The target is an ArsR family transcriptional regulator from Desulfobotulus.

Target sequence: MEKLLAITKALSDANRLRVLMALTERPHLCACHLTEMLGVTGATVSRHMGLLRQAGLVDARKCGKWTHYTLCTGNLKTDTILSWMQVHMPENEVIRADREFIRNRVPEKMACEEGVCASF

Starting binder: MEELIRLFAEYAGSDRRRVALRRLADQLVRLIRFIARNMSSSSSDSSRTLRRLQESFDEDFEEAERIIREDQ

Predicted starting complex, target first:
């Protein structure tokens, strides 16, 4: 029950929807990429990602001073929600621009530049 | 859309909880559809409608939260 509430709240914001769609473009994104993409503060990104984590839609891992985020997959409900989002959101001009921005800025394979990674 | 609503309805454990979650899911679908279709728009009509949909969602969310946490 609490997880379903968390999912509905997580999906009720345009910027959180943008983040989820961007995470389908690259296997992981750091907080710095999300801050730049959305044009908001790091504190704002942290709050959004907290709601997405509470919903079980993203995982977080610290890599030096930056937090990295990935989509949670392998859960039927989460996979259903993410599949629905991929079908209905990619046609949006904002989503398309976000994904192109991420494609141009983020390599497909991210290495932790600080040399320290938080374990899962 | 029906897959998303069906997912929420299957998860509800009681008639009150199921009704509250279904209503909330309906509001969420309306909100997401509007966001997806109007995300790049800056018209005052779009902004006013988005605020109204957000307010309706918030009201249904608070009601659902209250009902689900009353499970004693």
């Amino acid at each position: 029950m609490e997880k379903l509430l968390a999912i509905t709240k997580a999906l009720s914001d345009a910027n959180r929807l943008r983040v989820l769609m961007a995470l389908t473009e690259r296997p992981h994104l750091c907080a710095c990429h999300l801050t730049e993409m959305l044009g908001v503060t790091g504190a704002t990104v942290s709050r959004h990602m907290g709601l997405l984590r509470q919903a079980g839609l993203v995982d977080a891992r610290k890599c030096g001073k930056w937090t990295h985020y990935t989509l949670c997959t392998g859960n039927l409900k989460t996979d259903t929600i993410l599949s629905w989002m991929q079908v209905h959101m990619p046609e949006n001009e904002v989503i398309r621009a976000d994904r192109e921005f991420i494609r141009n800025r983020v390599p497909e394979k991210m290495a932790c530049e600080e040399g320290v990674c938080a374990s899962f | 859309m029906e897959e998303l609503i069906r997912l929420f309805a299957e998860y509800a454990g009681s008639d009150r909880r199921r009704v509250a979650l279904r209503r909330l899911a309906d509001q969420l679908v309306r909100l997401i559809r509007f966001i997806a279709r109007n995300m790049s728009s800056s018209s005052s009509d779009s902004s006013r409608t988005l605020r109204r949909l957000q307010e309706s969602f918030d009201e249904d969310f608070e009601e659902a939260e209250r009902i689900i946490r009353e499970d004693q």

Every structure and binding outcome here is computed from a modeled interface, not measured.

## Trial 1: positions 4 and 36

The binder changes L to R at position 4 and A to T at position 36. Predicted binding is far weaker than for the starting design, the initial incumbent. In the incumbent, L4 in helix 1 grazes target I81, while A36 in helix 2 rests against target M89 and makes a backbone hydrogen bond to target N92. The variant cannot be placed reliably, perhaps because branched threonine crowds this close approach or arginine brings charge to a nonpolar spot.

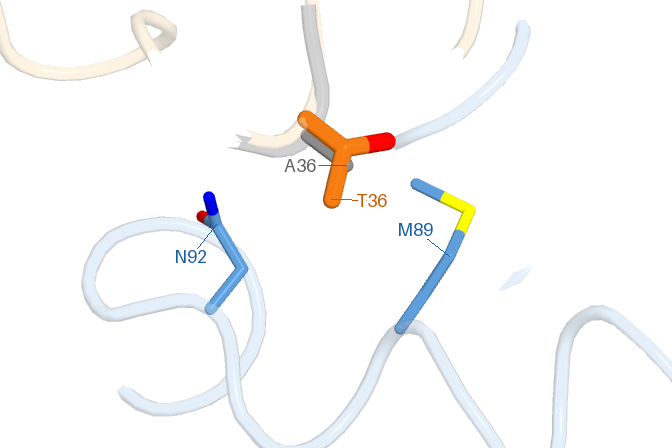
A to T at binder position 36 near target M89 and N92, with the old side chain gray, the new one orange and target residues blue. These views use one predicted model apiece and draw its polar contacts as dashes; the text goes by what most predictions agree on, which may be fewer bonds.

## Trial 2: positions 8 and 65

This trial examines F to I at position 8 and E to P at position 65. Modeled binding is greatly diminished, with no dependable pose. Isoleucine may cover target L4 and T8 less well than the ring of F8 does. Proline, lacking a backbone NH, may also distort helix 3 where E65 meets target L5.

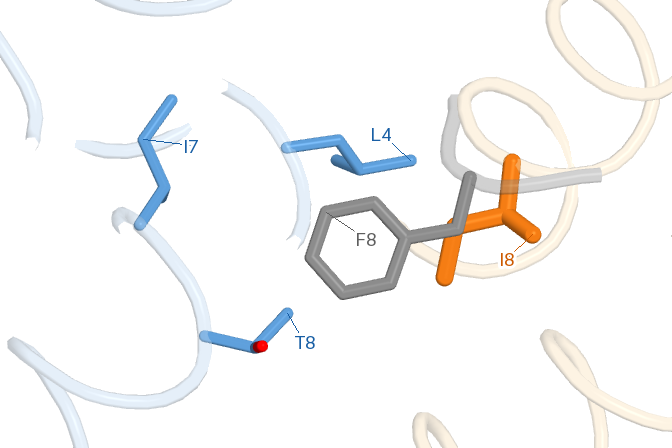
F to I at position 8, near target L4, I7 and T8.

## Trial 3: positions 3, 35 and 57

E to P at position 3, I to N at position 35 and F to K at position 57 are together likely to be very detrimental to binding. The model finds no convincing arrangement. E3 has no lasting contact to lose, but I35 covers target A14 and L17, and F57 in helix 3 spans target T8, K9 and S12. Lysine would trade that broad ring for a positive charge near target K9.

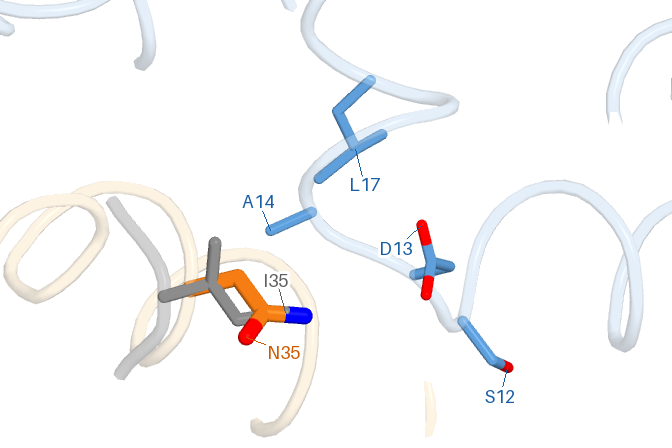
I to N at position 35, near target S12, D13, A14 and L17.

## Trial 4: positions 31 and 35

For predicted binding, L to P at position 31 with I to T at position 35 is strongly detrimental, leaving the pose uncertain. The original side chains sit a turn apart on helix 2, L31 against target S12 and I35 against target A14 and L17. Proline could kink this helix, and threonine offers less nonpolar surface.

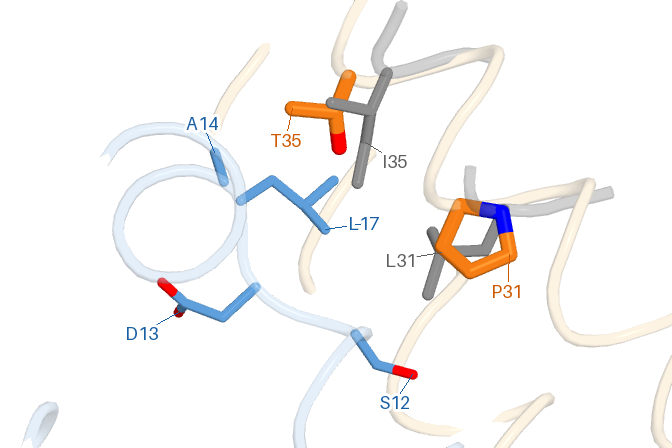
L to P at position 31 and I to T at position 35, near target S12, D13, A14 and L17.

## Trial 5: positions 1 and 61

With M to N at position 1 and F to D at position 61, computed affinity declines steeply and no clear complex emerges. The binder's M1 lies against target W84, and its F61 against target L5 and K9. Although aspartate could pair with a lysine, both substitutions remove hydrophobic cover, which plausibly matters more.

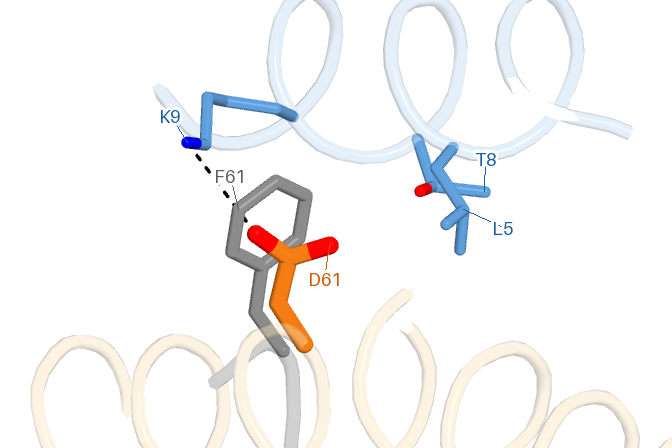
F to D at position 61, near target L5, T8 and K9.

## Trial 6: positions 3 and 32

Next come E to P at position 3 and I to M at position 32. Predicted binding is stronger than for the incumbent. M32 keeps isoleucine's contacts with target L17 and W84 and adds target L11, suggesting that a longer, flexible chain suits this hydrophobic patch. P3 only brushes target T80, and proline is usually tolerated at a helix's start.

Nearby, binder E2 gains a hydrogen bond to target W84, and binder L4 and L7 settle against target I81 and T80, respectively, while A36 leaves target M89. Credit cannot be divided between the substitutions, and both enter the new incumbent.

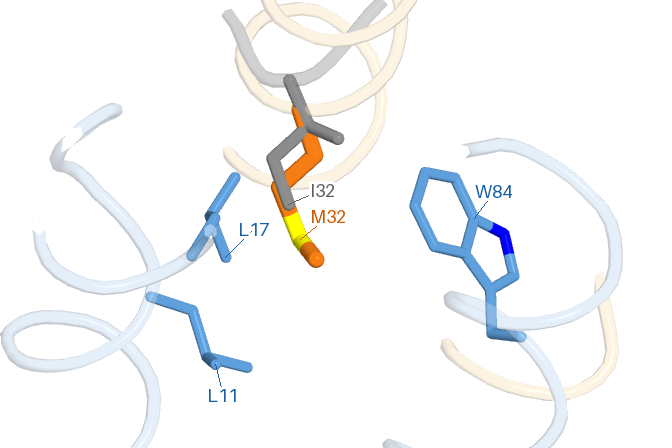
I to M at position 32, near target L11, L17 and W84.

## Trial 7: positions 33 and 57

Here R to V at position 33 and F to V at position 57 are examined. Modeled binding is sharply diminished. V33 still meets target W84, as arginine does, but V57 scarcely reaches target T8 and S12, which the ring covers. Binder F8, L28 and M32 each lose a contact too, so the smaller side chains may loosen the wider fit.

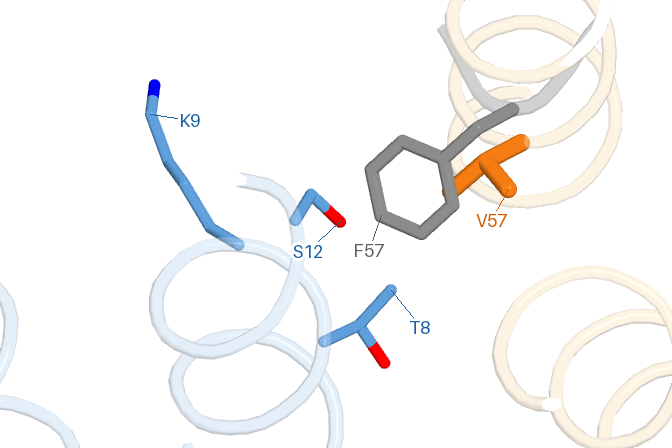
F to V at position 57, near target T8, K9 and S12.

## Trial 8: positions 3, 35 and 57

P to H at position 3, I to Y at position 35 and F to L at position 57 are expected to harm binding severely. H3, like proline, skims target T80. Y35 retains target A14 and L17, adding target D13 and a backbone hydrogen bond to target N92. However, L57 falls nearly out of reach of target T8 and S12, and binder F8 and R69 lose contacts. New contacts do not guarantee a better prediction.

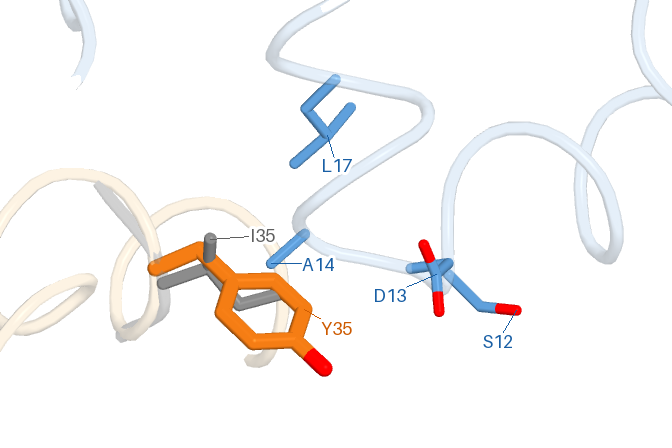
I to Y at position 35, near target S12, D13, A14 and L17.

## Trial 9: positions 31, 57 and 68

Combining L to S at position 31, F to Y at position 57 and I to Y at position 68 is highly detrimental to predicted binding, and the placement becomes unreliable. Serine shrinks the surface offered to target S12. The tyrosines add a hydroxyl near target T8 and S12, and bulk where I68 meets target M1 and L5. Any of these could be responsible.

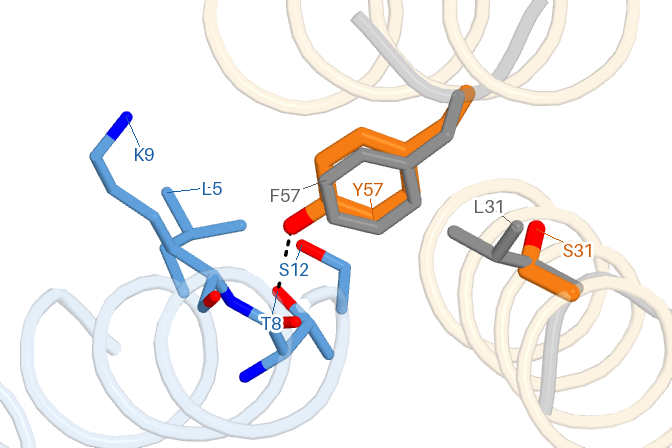
F to Y at position 57 and L to S at position 31, near target L5, T8, K9 and S12.

## Trial 10: positions 7, 32 and 68

For L to Q at position 7, M to L at position 32 and I to Q at position 68, computed affinity shows a large decline. L32 keeps methionine's partners, and Q68 still reaches target M1 and L5. The clearest local loss is in helix 1: L7 lies across target L76, K77 and T80, whereas polar Q7 just grazes target K77. Binder E2 also loses its hydrogen bond, so this end may be less well seated.

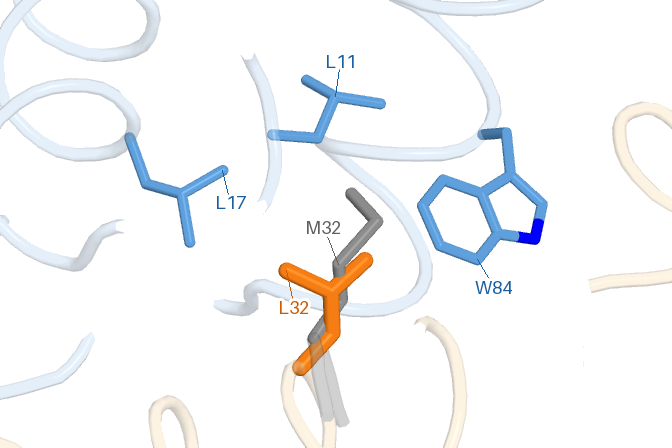
M to L at position 32, near target L11, L17 and W84.

## Trial 11: positions 7 and 35

With L to M at position 7 and I to N at position 35, predicted binding is about level with the incumbent, which stays. M7 remains hydrophobic, keeping target K77 and T80 and exchanging target L76 for I81. N35 holds target A14 but, along with M32, loses target L17. Asparagine is thus tolerated in this setting, which casts suspicion on the lysine in trial 3.

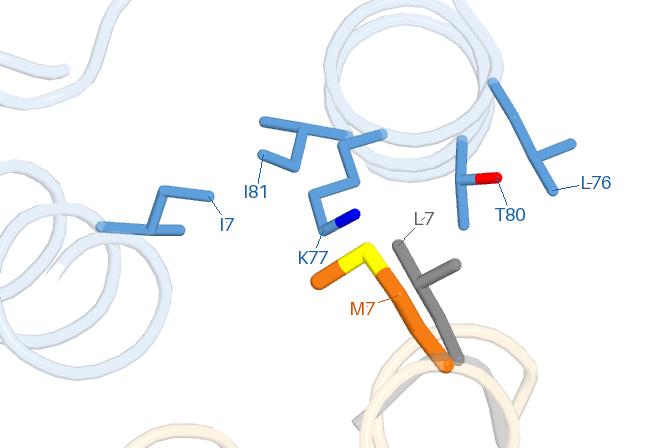
L to M at position 7, near target L76, K77, T80 and I81.

## Trial 12: positions 8, 28 and 57

This trial examines F to H at position 8, L to E at position 28 and F to Y at position 57. Modeled binding is much diminished, without a trustworthy pose. All three original side chains converge on target T8, and L28 also meets target L11 and S12. Burying polar groups there, especially a charged glutamate, probably costs too much lost contact with water.

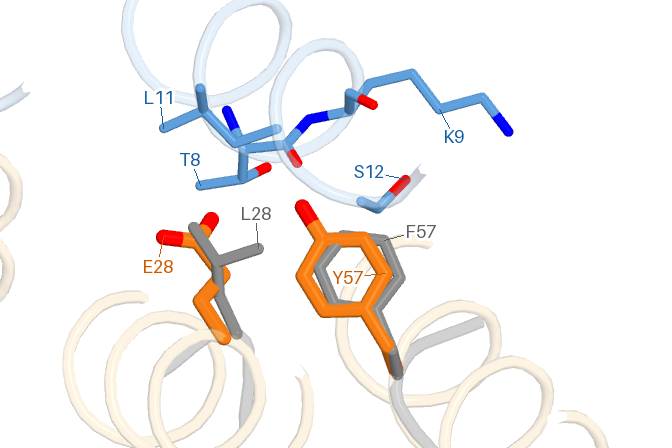
F to Y at position 57 and L to E at position 28 near target T8, K9, L11 and S12, with the variant laid onto the earlier design's pose.

## Trial 13: positions 2, 13 and 31

E to Q at position 2, G to A at position 13 and L to A at position 31 are likely to be very detrimental to binding. The complex is left unresolved. Glutamine might weaken the hydrogen bond to target W84, and A31 would offer target S12 little cover. Binder G13 has no steady target contact, but its loop may need glycine's flexibility.

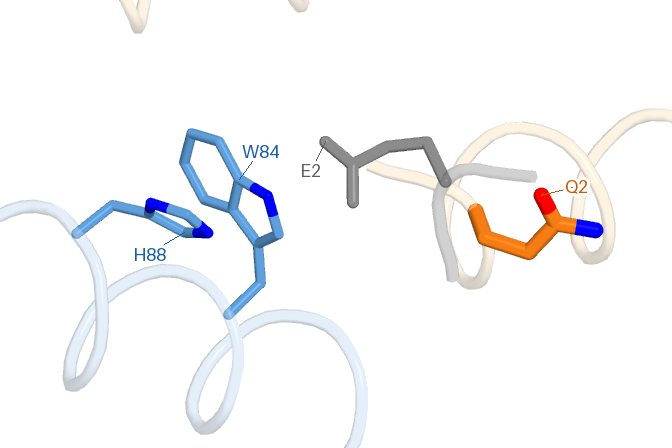
E to Q at position 2, near target W84 and H88.

## Trial 14: positions 2 and 39

For predicted binding, E to D at position 2 with M to L at position 39 is roughly neutral, and neither is retained. D2 preserves the carboxylate and its hydrogen bond to target W84. In the loop after helix 2, L39 meets target R18, N92, V94 and I95 just as methionine does. Similar chemistry apparently does the same job.

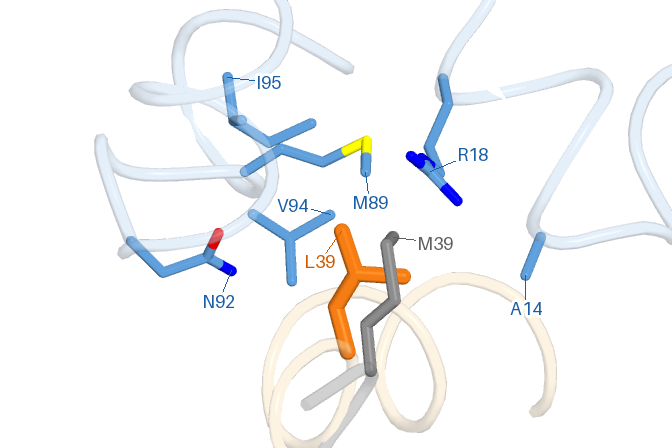
M to L at position 39, near target R18, N92, V94 and I95.

## Trial 15: positions 31 and 36

With L to I at position 31 and A to S at position 36, computed affinity falls far below the incumbent's, and no credible pose remains. Isoleucine moves the branch closer to the backbone opposite target S12. Serine adds a hydroxyl where A36 now rests on target H88 while bonding to target N92. Such modest changes suggest a tight fit, though the contacts do not explain so large a drop.

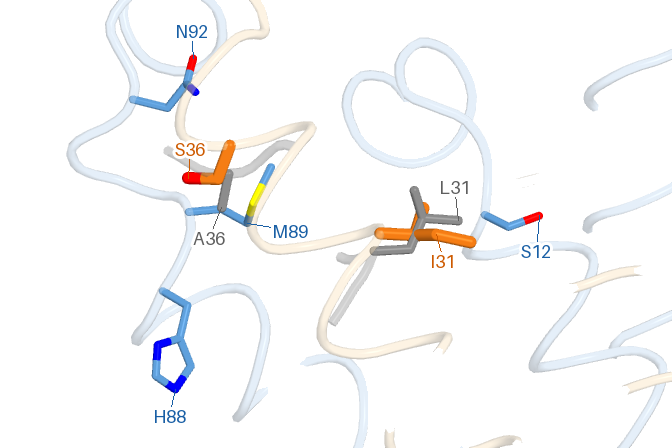
A to S at position 36 and L to I at position 31, near target S12, H88, M89 and N92.

## Trial 16: positions 7 and 24

Binding for L to D at position 7 with L to N at position 24 is predicted to be far weaker, with the binder's position in doubt. The leucines cover target L76, K77 and T80 from helix 1 and target T8 from helix 2. Short polar replacements probably cannot fill these sites, even though aspartate might attract target K77.

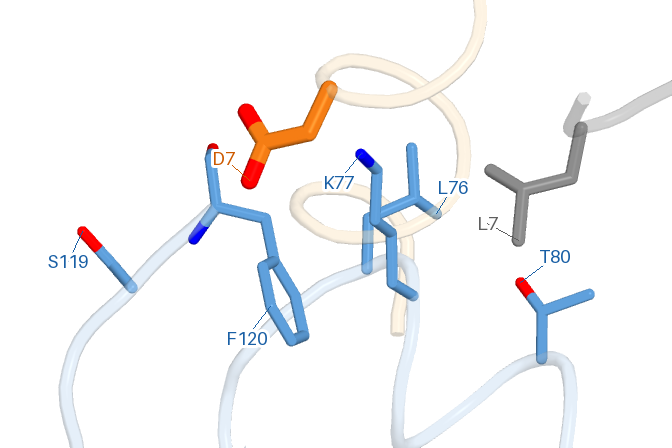
L to D at position 7 near target L76, K77 and T80, with the variant laid onto the earlier design's pose.

## Trial 17: positions 2, 28 and 61

Here E to K at position 2, L to I at position 28 and F to W at position 61 are examined. Modeled binding is heavily diminished, and no pose is convincing. Lysine cannot accept the hydrogen bond from target W84. Isoleucine reshapes the surface facing target T8, L11 and S12, and tryptophan may be too large beside target L5 and K9.

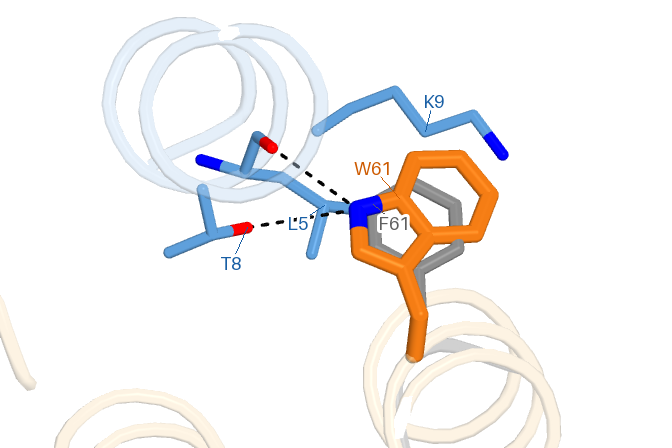
F to W at position 61, near target L5, T8 and K9.

## Trial 18: positions 11, 27 and 40

Y to P at position 11, Q to R at position 27 and S to G at position 40 are likely to be beneficial for binding, and all are kept. P11, in a loop, gives up tyrosine's contact with target L4. Position 27 has no steady contact before or after, and G40, like serine, only skims target V94.

Elsewhere, binder L7 gains target I81 and M39 gains a backbone hydrogen bond to target N92, while R69 loses its salt bridge to target E2. The substituted residues' own contacts do not explain the gain, which may reflect altered loop geometry.

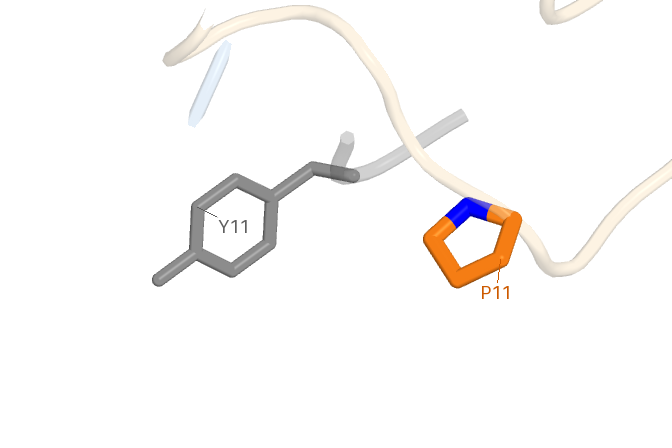
Y to P at position 11, with the old binder laid onto the new pose and no target residue close enough to draw.

## What the target wants

The best design combines the substitutions from trials 6 and 18. It has a confidently modeled interface and is predicted to bind far better than the start.

Final binder: MEPLIRLFAEPAGSDRRRVALRRLADRLVRLMRFIARNMGSSSSDSSRTLRRLQESFDEDFEEAERIIREDQ

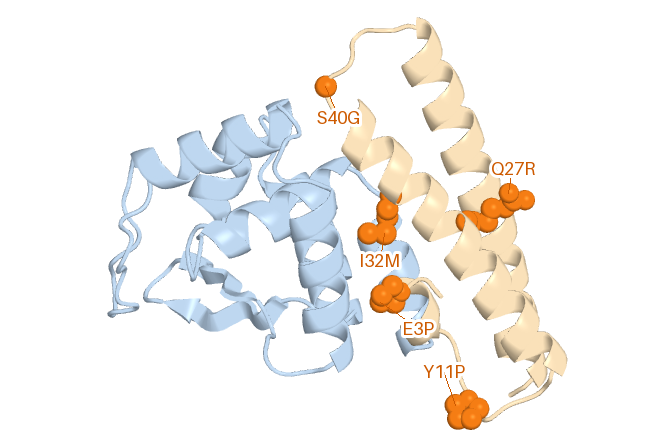
The final complex, with the target pale blue, the binder pale orange and side chains that differ from the start as orange spheres.

The predictions favor close nonpolar packing along the target's first helix, from binder F8, L24, L28, L31, F57, F61 and I68. Every variant altering F57 or L31 fares far worse, although always alongside other substitutions. Around target W84, they favor a flexible hydrophobic residue such as methionine at binder position 32 and an acidic hydrogen bond acceptor at position 2.

Leucine or methionine suits position 7, against target K77, T80 and I81, and position 39, against target V94 and I95. Small alanine is favored at position 36, whose backbone bonds to target N92, while position 35 appears more forgiving. The predictions argue against polar or charged replacements in the main hydrophobic cluster, against resizing its aromatic rings, and against proline within the contacting helices, though proline is accommodated at the start of helix 1 and in the loop that follows it.